Interviewer: The target is an AraC family transcriptional regulator from Pseudoprevotella muciniphila.

Target sequence: MKIGLRLFYAEKLFLAERYLGTIIRQTSGVTAKEWIDRSILSRIKVDLRHTTKTVAQISEEMNFPNPSFFNKYFKRLTGTTPLHFRTSKD

Starting minibinder: MSEKEKKKLEAIKIVIKAFSKIAEEFLERMERVGDNGGSREELDALEEGFEELVKLAIDALIEILQ

In silico complex, binder last:
């Protein structure tokens, strides 16, 4: 899956050298986690609006441990639940 | 810190700064697609571009560290 491969590359950059991670944060002002979260969130939003996939299906495809973690993750980042986001107009 | 290590650090900072500017542009576009319910095809293309950018950045950093 494309998003899984992207997550893999981002994690390798972050984990390859602790020294590099520090330099990235100091130079860019952004953590690798922030870039990963923004990318993952964008895909989740498109899937919620453009497909009939269940929350469980999206959670599994995005490699979340379970739907409960997925719901908490999404709510923490957006302030609303995946189901509410799917049914709302933004 | 040796002069060689200072030059490597400066090169690494240049690569990271350039990568970060381009990455931010990709991420902002991806966010607009996600927020506005844009096409899956547009998001797919942006994701592929971002993956290629990350790959290029990693390759450049490895080259500097050799």
């Amino acid at each position: 899956m494309k998003i899984g491969l992207r997550l893999f590359y981002a994690e390798k950059l972050f984990l390859a050298e602790r020294y590099l991670g520090t330099i990235i944060r100091q130079t860019s002002g952004v953590t690798a986690k922030e870039w990963i979260d923004r990318s993952i969130l964008s895909r989740i939003k498109v899937d919620l609006r453009h497909t009939t996939k269940t929350v469980a299906q999206i959670s599994e495809e995005m490699n979340f441990p379970n739907p409960s973690f997925f719901n908490k993750y999404f709510k923490r980042l957006t302030g609303t639940t995946p189901l509410h986001f799917r049914t709302s107009k933004d | 810190m040796s002069e060689k290590e200072k030059k490597k650090l400066e090169a690494i900072k240049i690569v990271i700064k350039a990568f970060s500017k381009i990455a931010e542009e990709f991420l902002e576009r991806m966010e607009r697609v996600g927020d506005n319910g844009g096409s899956r095809e547009e998001l797919d293309a942006l994701e592929e571009g971002f993956e290629e950018l990350v790959k290029l950045a990693i390759d450049a950093l490895i080259e500097i560290l050799q």

Designer: All structures and binding changes here are computed predictions, not laboratory measurements.

Interviewer: What happens with histidine in place of Arg40 and methionine in place of Val54, in the binder's second helix?

Designer: The pair comes out far behind in the prediction. Arg40 rested on the target's Val46 and His50, and Val54 on its Tyr9. The variant has no reliable placement, and neither replacement can be blamed individually.

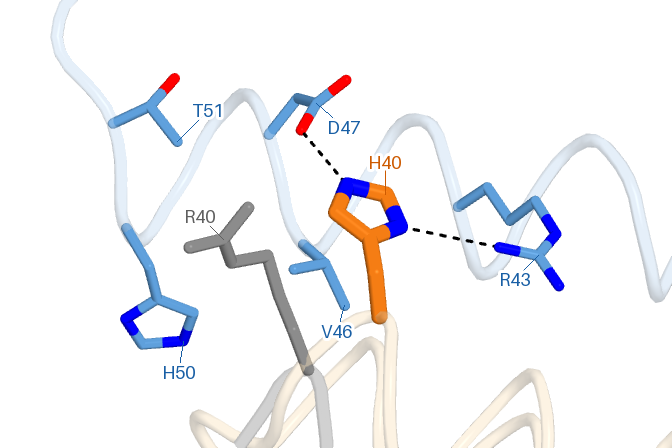
Histidine replacing Arg40 near target Val46 and His50, with the old side chain gray, the new orange and target residues blue. In every panel, a dashed line is a polar contact in that particular model; the text counts only contacts that most of the models share.

Interviewer: And alanine in place of Gly34, in the first helix?

Designer: That is predicted to be beneficial and becomes the current lead. Glycine only grazed the target, whereas alanine sits against its Ser42 and Lys45. The methyl probably fills a small gap and steadies the helix, outweighing the loss of backbone hydrogen bonds to target Ser42 and His50.

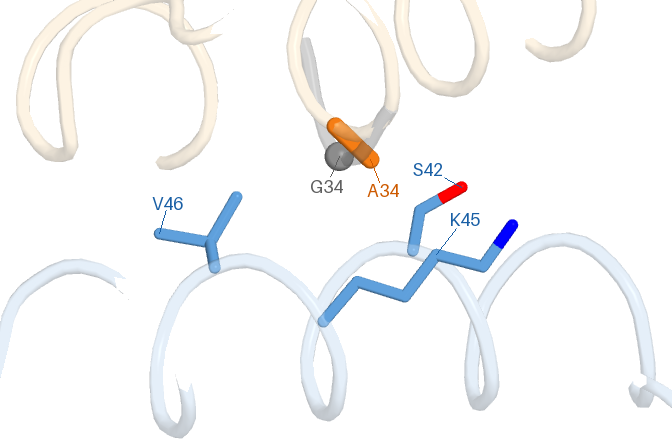
Alanine replacing Gly34, with target Ser42, Lys45 and Val46.

Interviewer: Valine in place of Ser20 and methionine in place of Glu24, on that same helix?

Designer: Together they are expected to help, and both stay. The binder shifts: position 20 moves from the target's Trp35 to its Phe14, Ile24 and Ser28, while position 24 trades a salt bridge with Arg38 for packing against Ser28 and Val30. Nonpolar side chains plausibly suit this largely greasy patch.

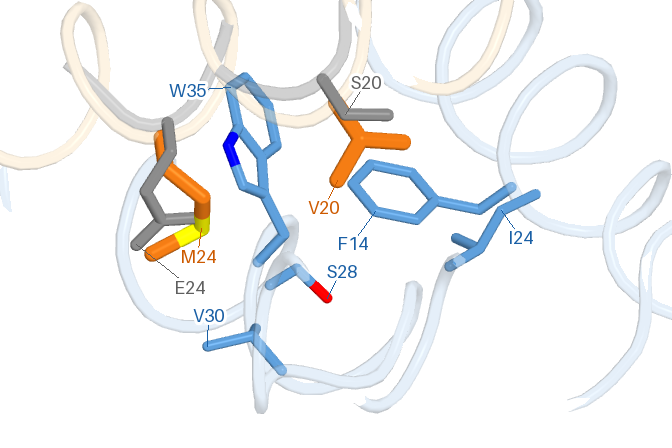
Valine and methionine replacing Ser20 and Glu24 near target Phe14, Ile24, Ser28 and Val30, with the old binder laid onto the new pose.

Interviewer: Glutamine in place of Glu31, with leucine in place of Gly38?

Designer: This is a far poorer predicted binder, with no dependable pose. First-helix Glu31 formed a salt bridge with the target's Arg38, and the backbone of loop residue Gly38 hydrogen-bonded to its His50. Either change could be responsible.

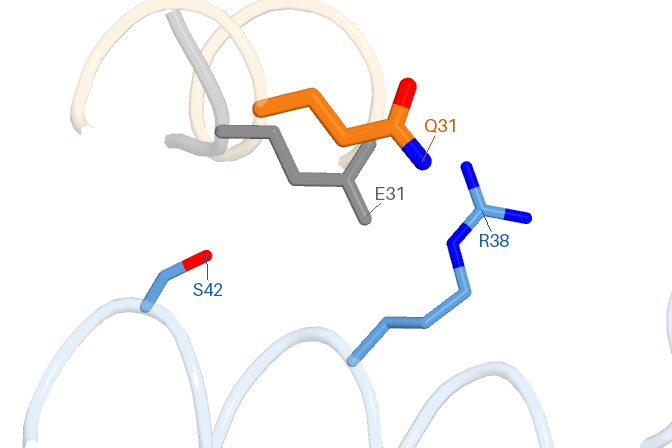
Glutamine replacing Glu31 near target Arg38 and Ser42, laid onto the earlier pose.

Interviewer: How about leucine in place of Ile12, alanine in place of Leu61 and lysine in place of Leu65?

Designer: The trio comes out ahead in the prediction and is carried forward. First-helix position 12 and second-helix position 65 have no lasting target contact before or after, and position 61 merely brushes Leu20 instead of Leu13 on the target. The gain may come from a shift that brings the binder's Val20 and Met24 onto target Trp35.

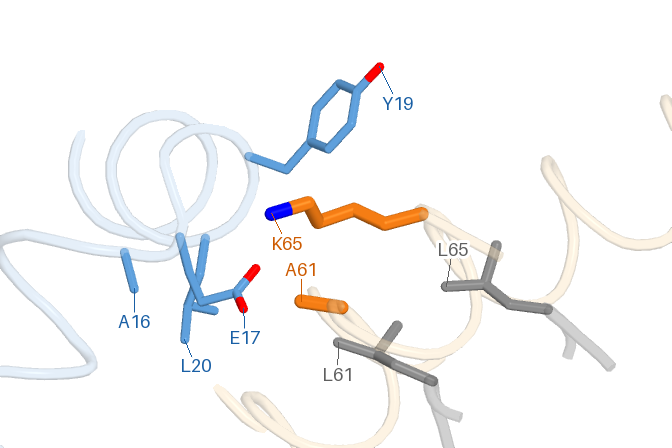
Alanine and lysine replacing Leu61 and Leu65 near target Ala16, Tyr19 and Leu20, with the old binder laid onto the new pose.

Interviewer: Aspartate in place of Ala34?

Designer: It is predicted to be strongly deleterious. Alanine fitted against the target's Ser42 and Lys45, and now no convincing complex emerges. Despite the nearby lysine, the spot seems too tight for a charged group that prefers water.

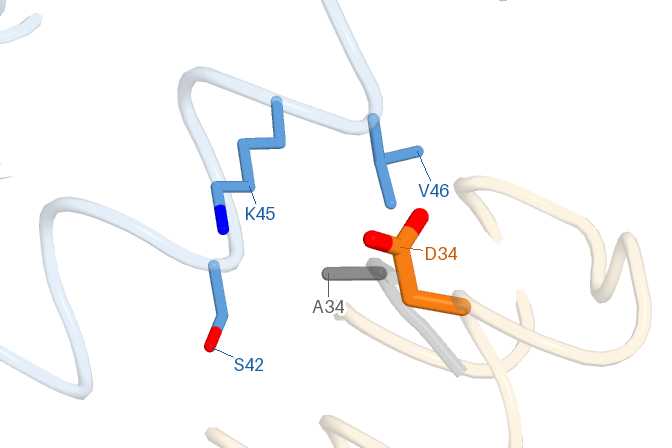
Aspartate replacing Ala34 near target Ser42, Lys45 and Val46, laid onto the earlier pose.

Interviewer: Tyrosine in place of Leu27, with glutamine in place of Gly37?

Designer: They are expected to hurt badly, leaving the binder's placement uncertain. First-helix Leu27 nestled among the target's Trp35, Arg38 and Ser39, while Gly37 in the loop skimmed its His50. Tyrosine may be too bulky, though the loop replacement could also matter.

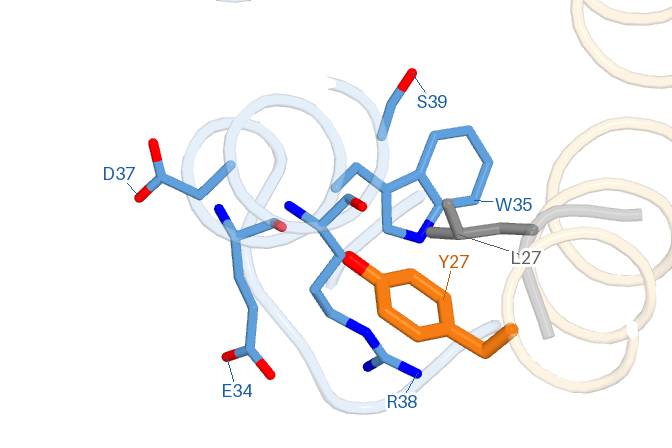
Tyrosine replacing Leu27 near target Trp35, Arg38 and Ser39, laid onto the earlier pose.

Interviewer: What about glutamine in place of Glu31 alone?

Designer: It is predicted to be neutral, so the current lead stands. Glutamine still lies against the target's Arg38, with a hydrogen bond instead of the salt bridge. The charge looks dispensable, which points to leucine at binder position 38 as the earlier problem, perhaps because that loop needs glycine's flexibility.

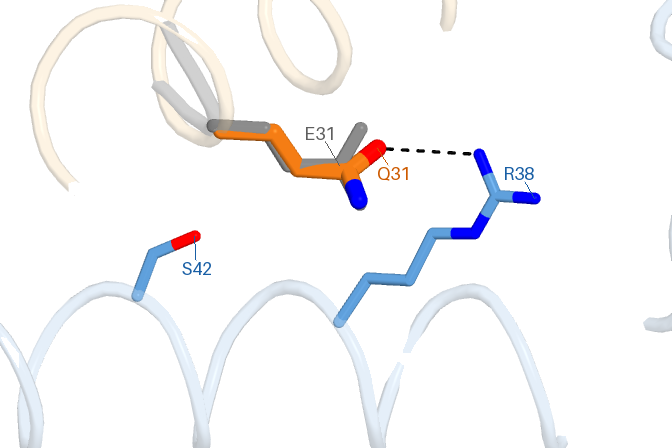
Glutamine replacing Glu31, with target Arg38 and Ser42.

Interviewer: Methionine in place of Ile62, late in the second helix?

Designer: It comes out level in the prediction and is not kept. Neither side chain holds a steady contact with the target, so the exchange probably matters little.

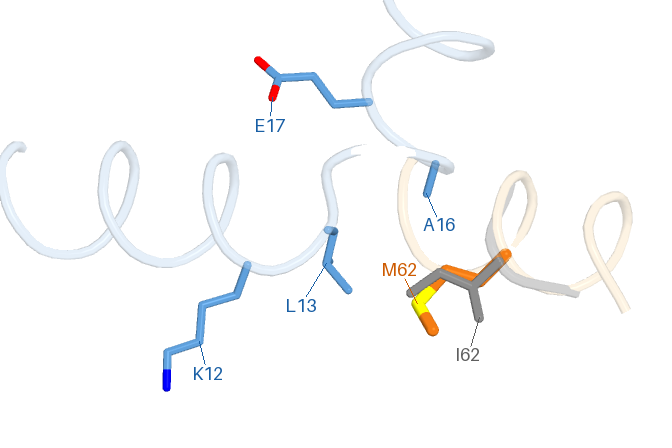
Methionine replacing Ile62, with target Lys12, Leu13 and Ala16.

Interviewer: Tryptophan in place of Val20 and glutamine in place of Asp35?

Designer: This round is predicted to impair binding. Tryptophan keeps valine's contacts with the target's Ile24, Thr27 and Trp35, adding Ala32 and a hydrogen bond to Ser28. But the binder shifts, its Met24 leaves Trp35, and first-helix position 35 loses its salt bridge to target Lys45. Either the bulk or the lost charge could explain it.

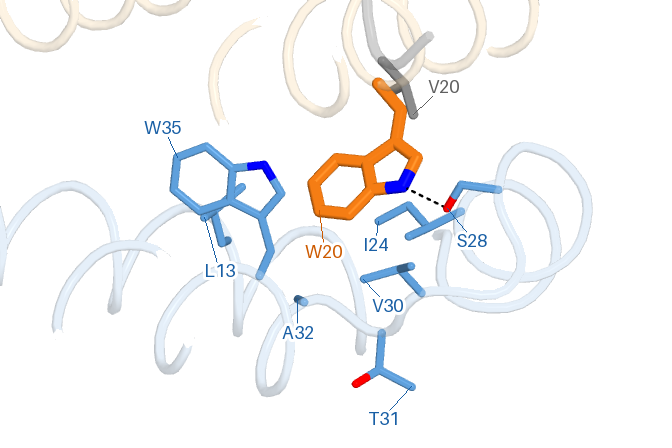
Tryptophan replacing Val20, with target Ile24, Ser28, Ala32 and Trp35.

Interviewer: Arginine in place of Leu27?

Designer: That falls far behind in the prediction, with no trustworthy pose. It puts a positive charge where leucine lay against the target's Trp35 and Arg38, probably costing both nonpolar packing and electrostatic repulsion.

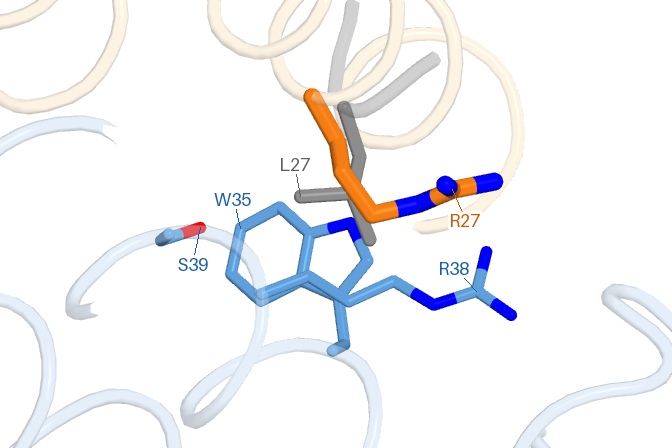
Arginine replacing Leu27, with target Trp35, Arg38 and Ser39.

Interviewer: And glutamine in place of Leu27?

Designer: It is also a much poorer predicted binder. Glutamine still touches the target's Trp35 and Arg38, and hydrogen-bonds to the former's backbone and to the latter, but loses Ser39. Since even an uncharged residue of similar size fares badly, the site appears to need leucine's hydrophobic shape.

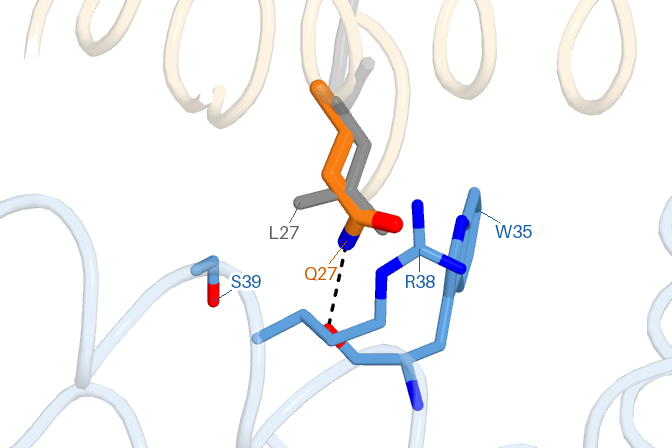
Glutamine replacing Leu27, with target Trp35, Arg38 and Ser39.

Interviewer: Phenylalanine in place of Leu43 and isoleucine in place of Val54, both in the second helix?

Designer: They are predicted to improve binding and join the current lead. The target partners are unchanged: Ser42, Arg43 and Val46 for position 43, and Trp35 for position 54. Larger nonpolar side chains may cover them more fully, although their separate shares are unknown.

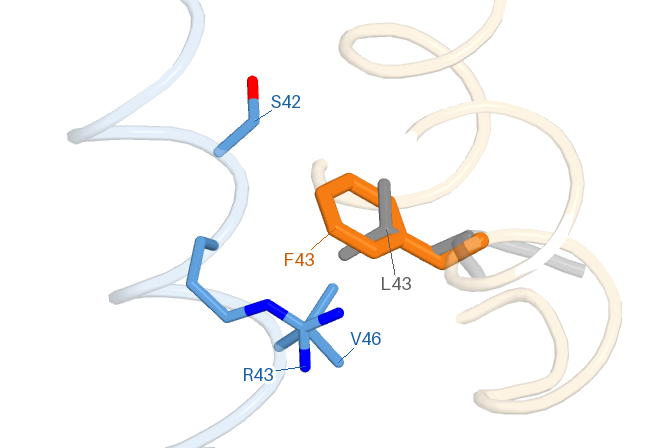
Phenylalanine replacing Leu43, with target Ser42, Arg43 and Val46.

Interviewer: Valine in place of Ala23 and phenylalanine in place of Ile62?

Designer: Those are expected to hurt. First-helix position 23 stays on the target's Trp35, while position 62, now resting on its Ala16, switches to Lys12. The binder's Lys17 and Val20 also lose target Ile23, so the added bulk may disturb the fit.

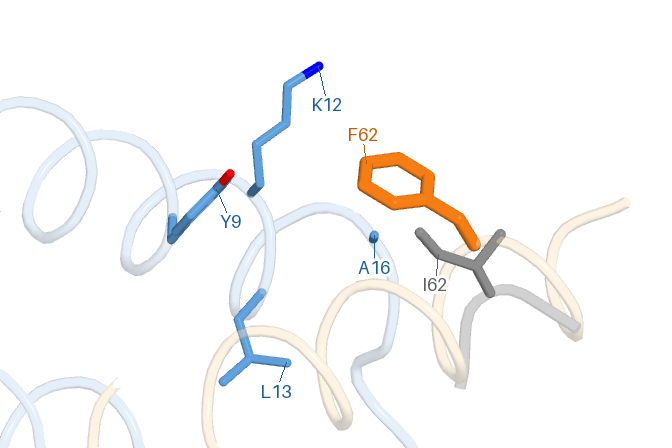
Phenylalanine replacing Ile62, with target Lys12, Leu13 and Ala16.

Interviewer: Tyrosine in place of Arg40 and methionine in place of Glu51, in the second helix?

Designer: The pair is predicted to be neutral and is set aside. Arginine sat near like charges, the target's Arg43 and Lys53. Tyrosine hydrogen-bonds to Arg43 and lies against Val46, His50 and Thr51, while methionine reaches the target's Arg6 and Leu7, where glutamate had no steady partner. The contacts don't explain the lack of gain.

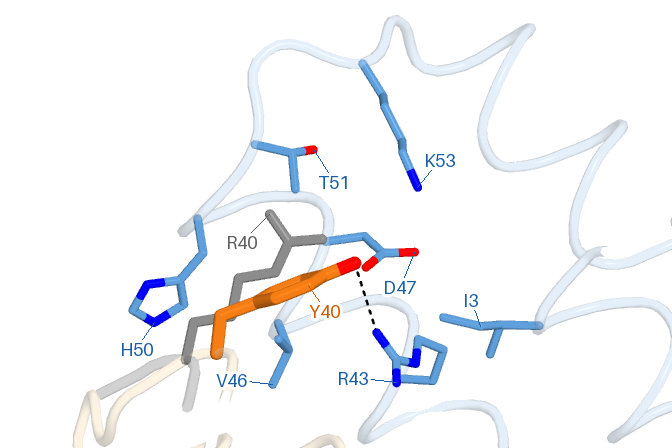
Tyrosine replacing Arg40, with target Arg43, Val46, His50 and Thr51.

Interviewer: Leucine in place of Ile58, on the same helix?

Designer: Predicted binding is about the same, so isoleucine stays. Both rest on the target's Leu20, and leucine also touches its Glu17. Either nonpolar shape seems adequate.

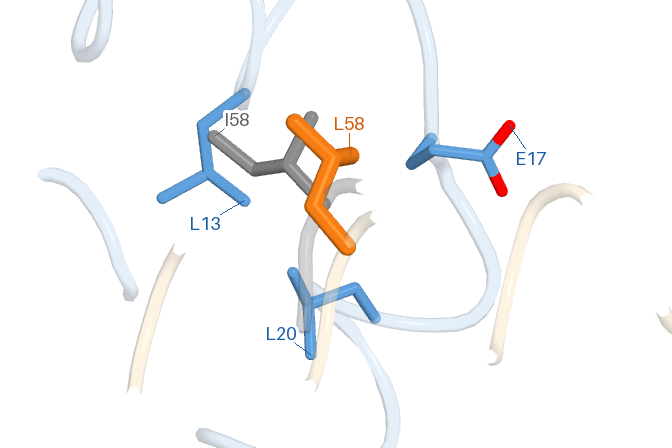
Leucine replacing Ile58, with target Leu13, Glu17 and Leu20.

Interviewer: Which design is best overall?

Designer: The one carrying Leu12, Val20, Met24, Ala34, Phe43, Ile54, Ala61 and Lys65. It is a far better predicted binder than the start, with a confidently modelled interface.

Its sequence: MSEKEKKKLEALKIVIKAFVKIAMEFLERMERVADNGGSREEFDALEEGFEELIKLAIDAAIEIKQ

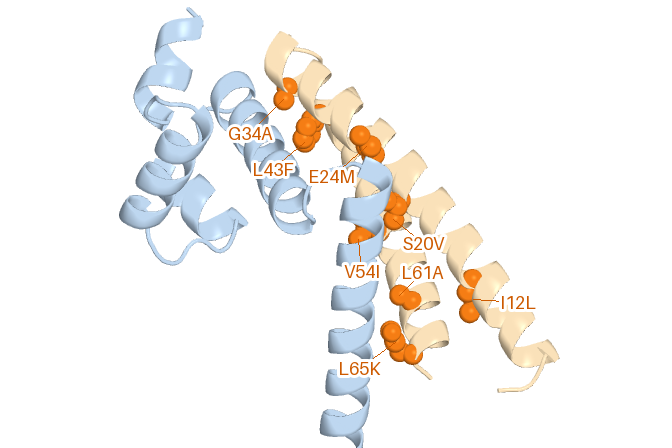
The whole final complex, target pale blue and binder pale orange, with side chains that differ from the start as orange spheres.

Interviewer: So what does this target want from a binder?

Designer: The predictions favor nonpolar cover for the target's Trp35, supplied by the binder's Val20, Ala23, Met24, Leu27, Phe50 and Ile54. They favor leucine at binder position 27, a small alanine at 34 against target Ser42, and a large hydrophobic residue at 43 against target Val46. The binder's Ile16 and the end of its second helix extend the packing across target Ala16, Tyr19, Leu20 and Ile23.

The binder's Asp35, Asp44 and Glu47 pair with target Lys45 and Arg43, while position 31 needs only a polar partner for target Arg38. The predictions argue against polar or charged residues at 27 and aspartate at 34. Less certainly, they discourage replacing the loop's Gly38 or enlarging Val20 and Ala23.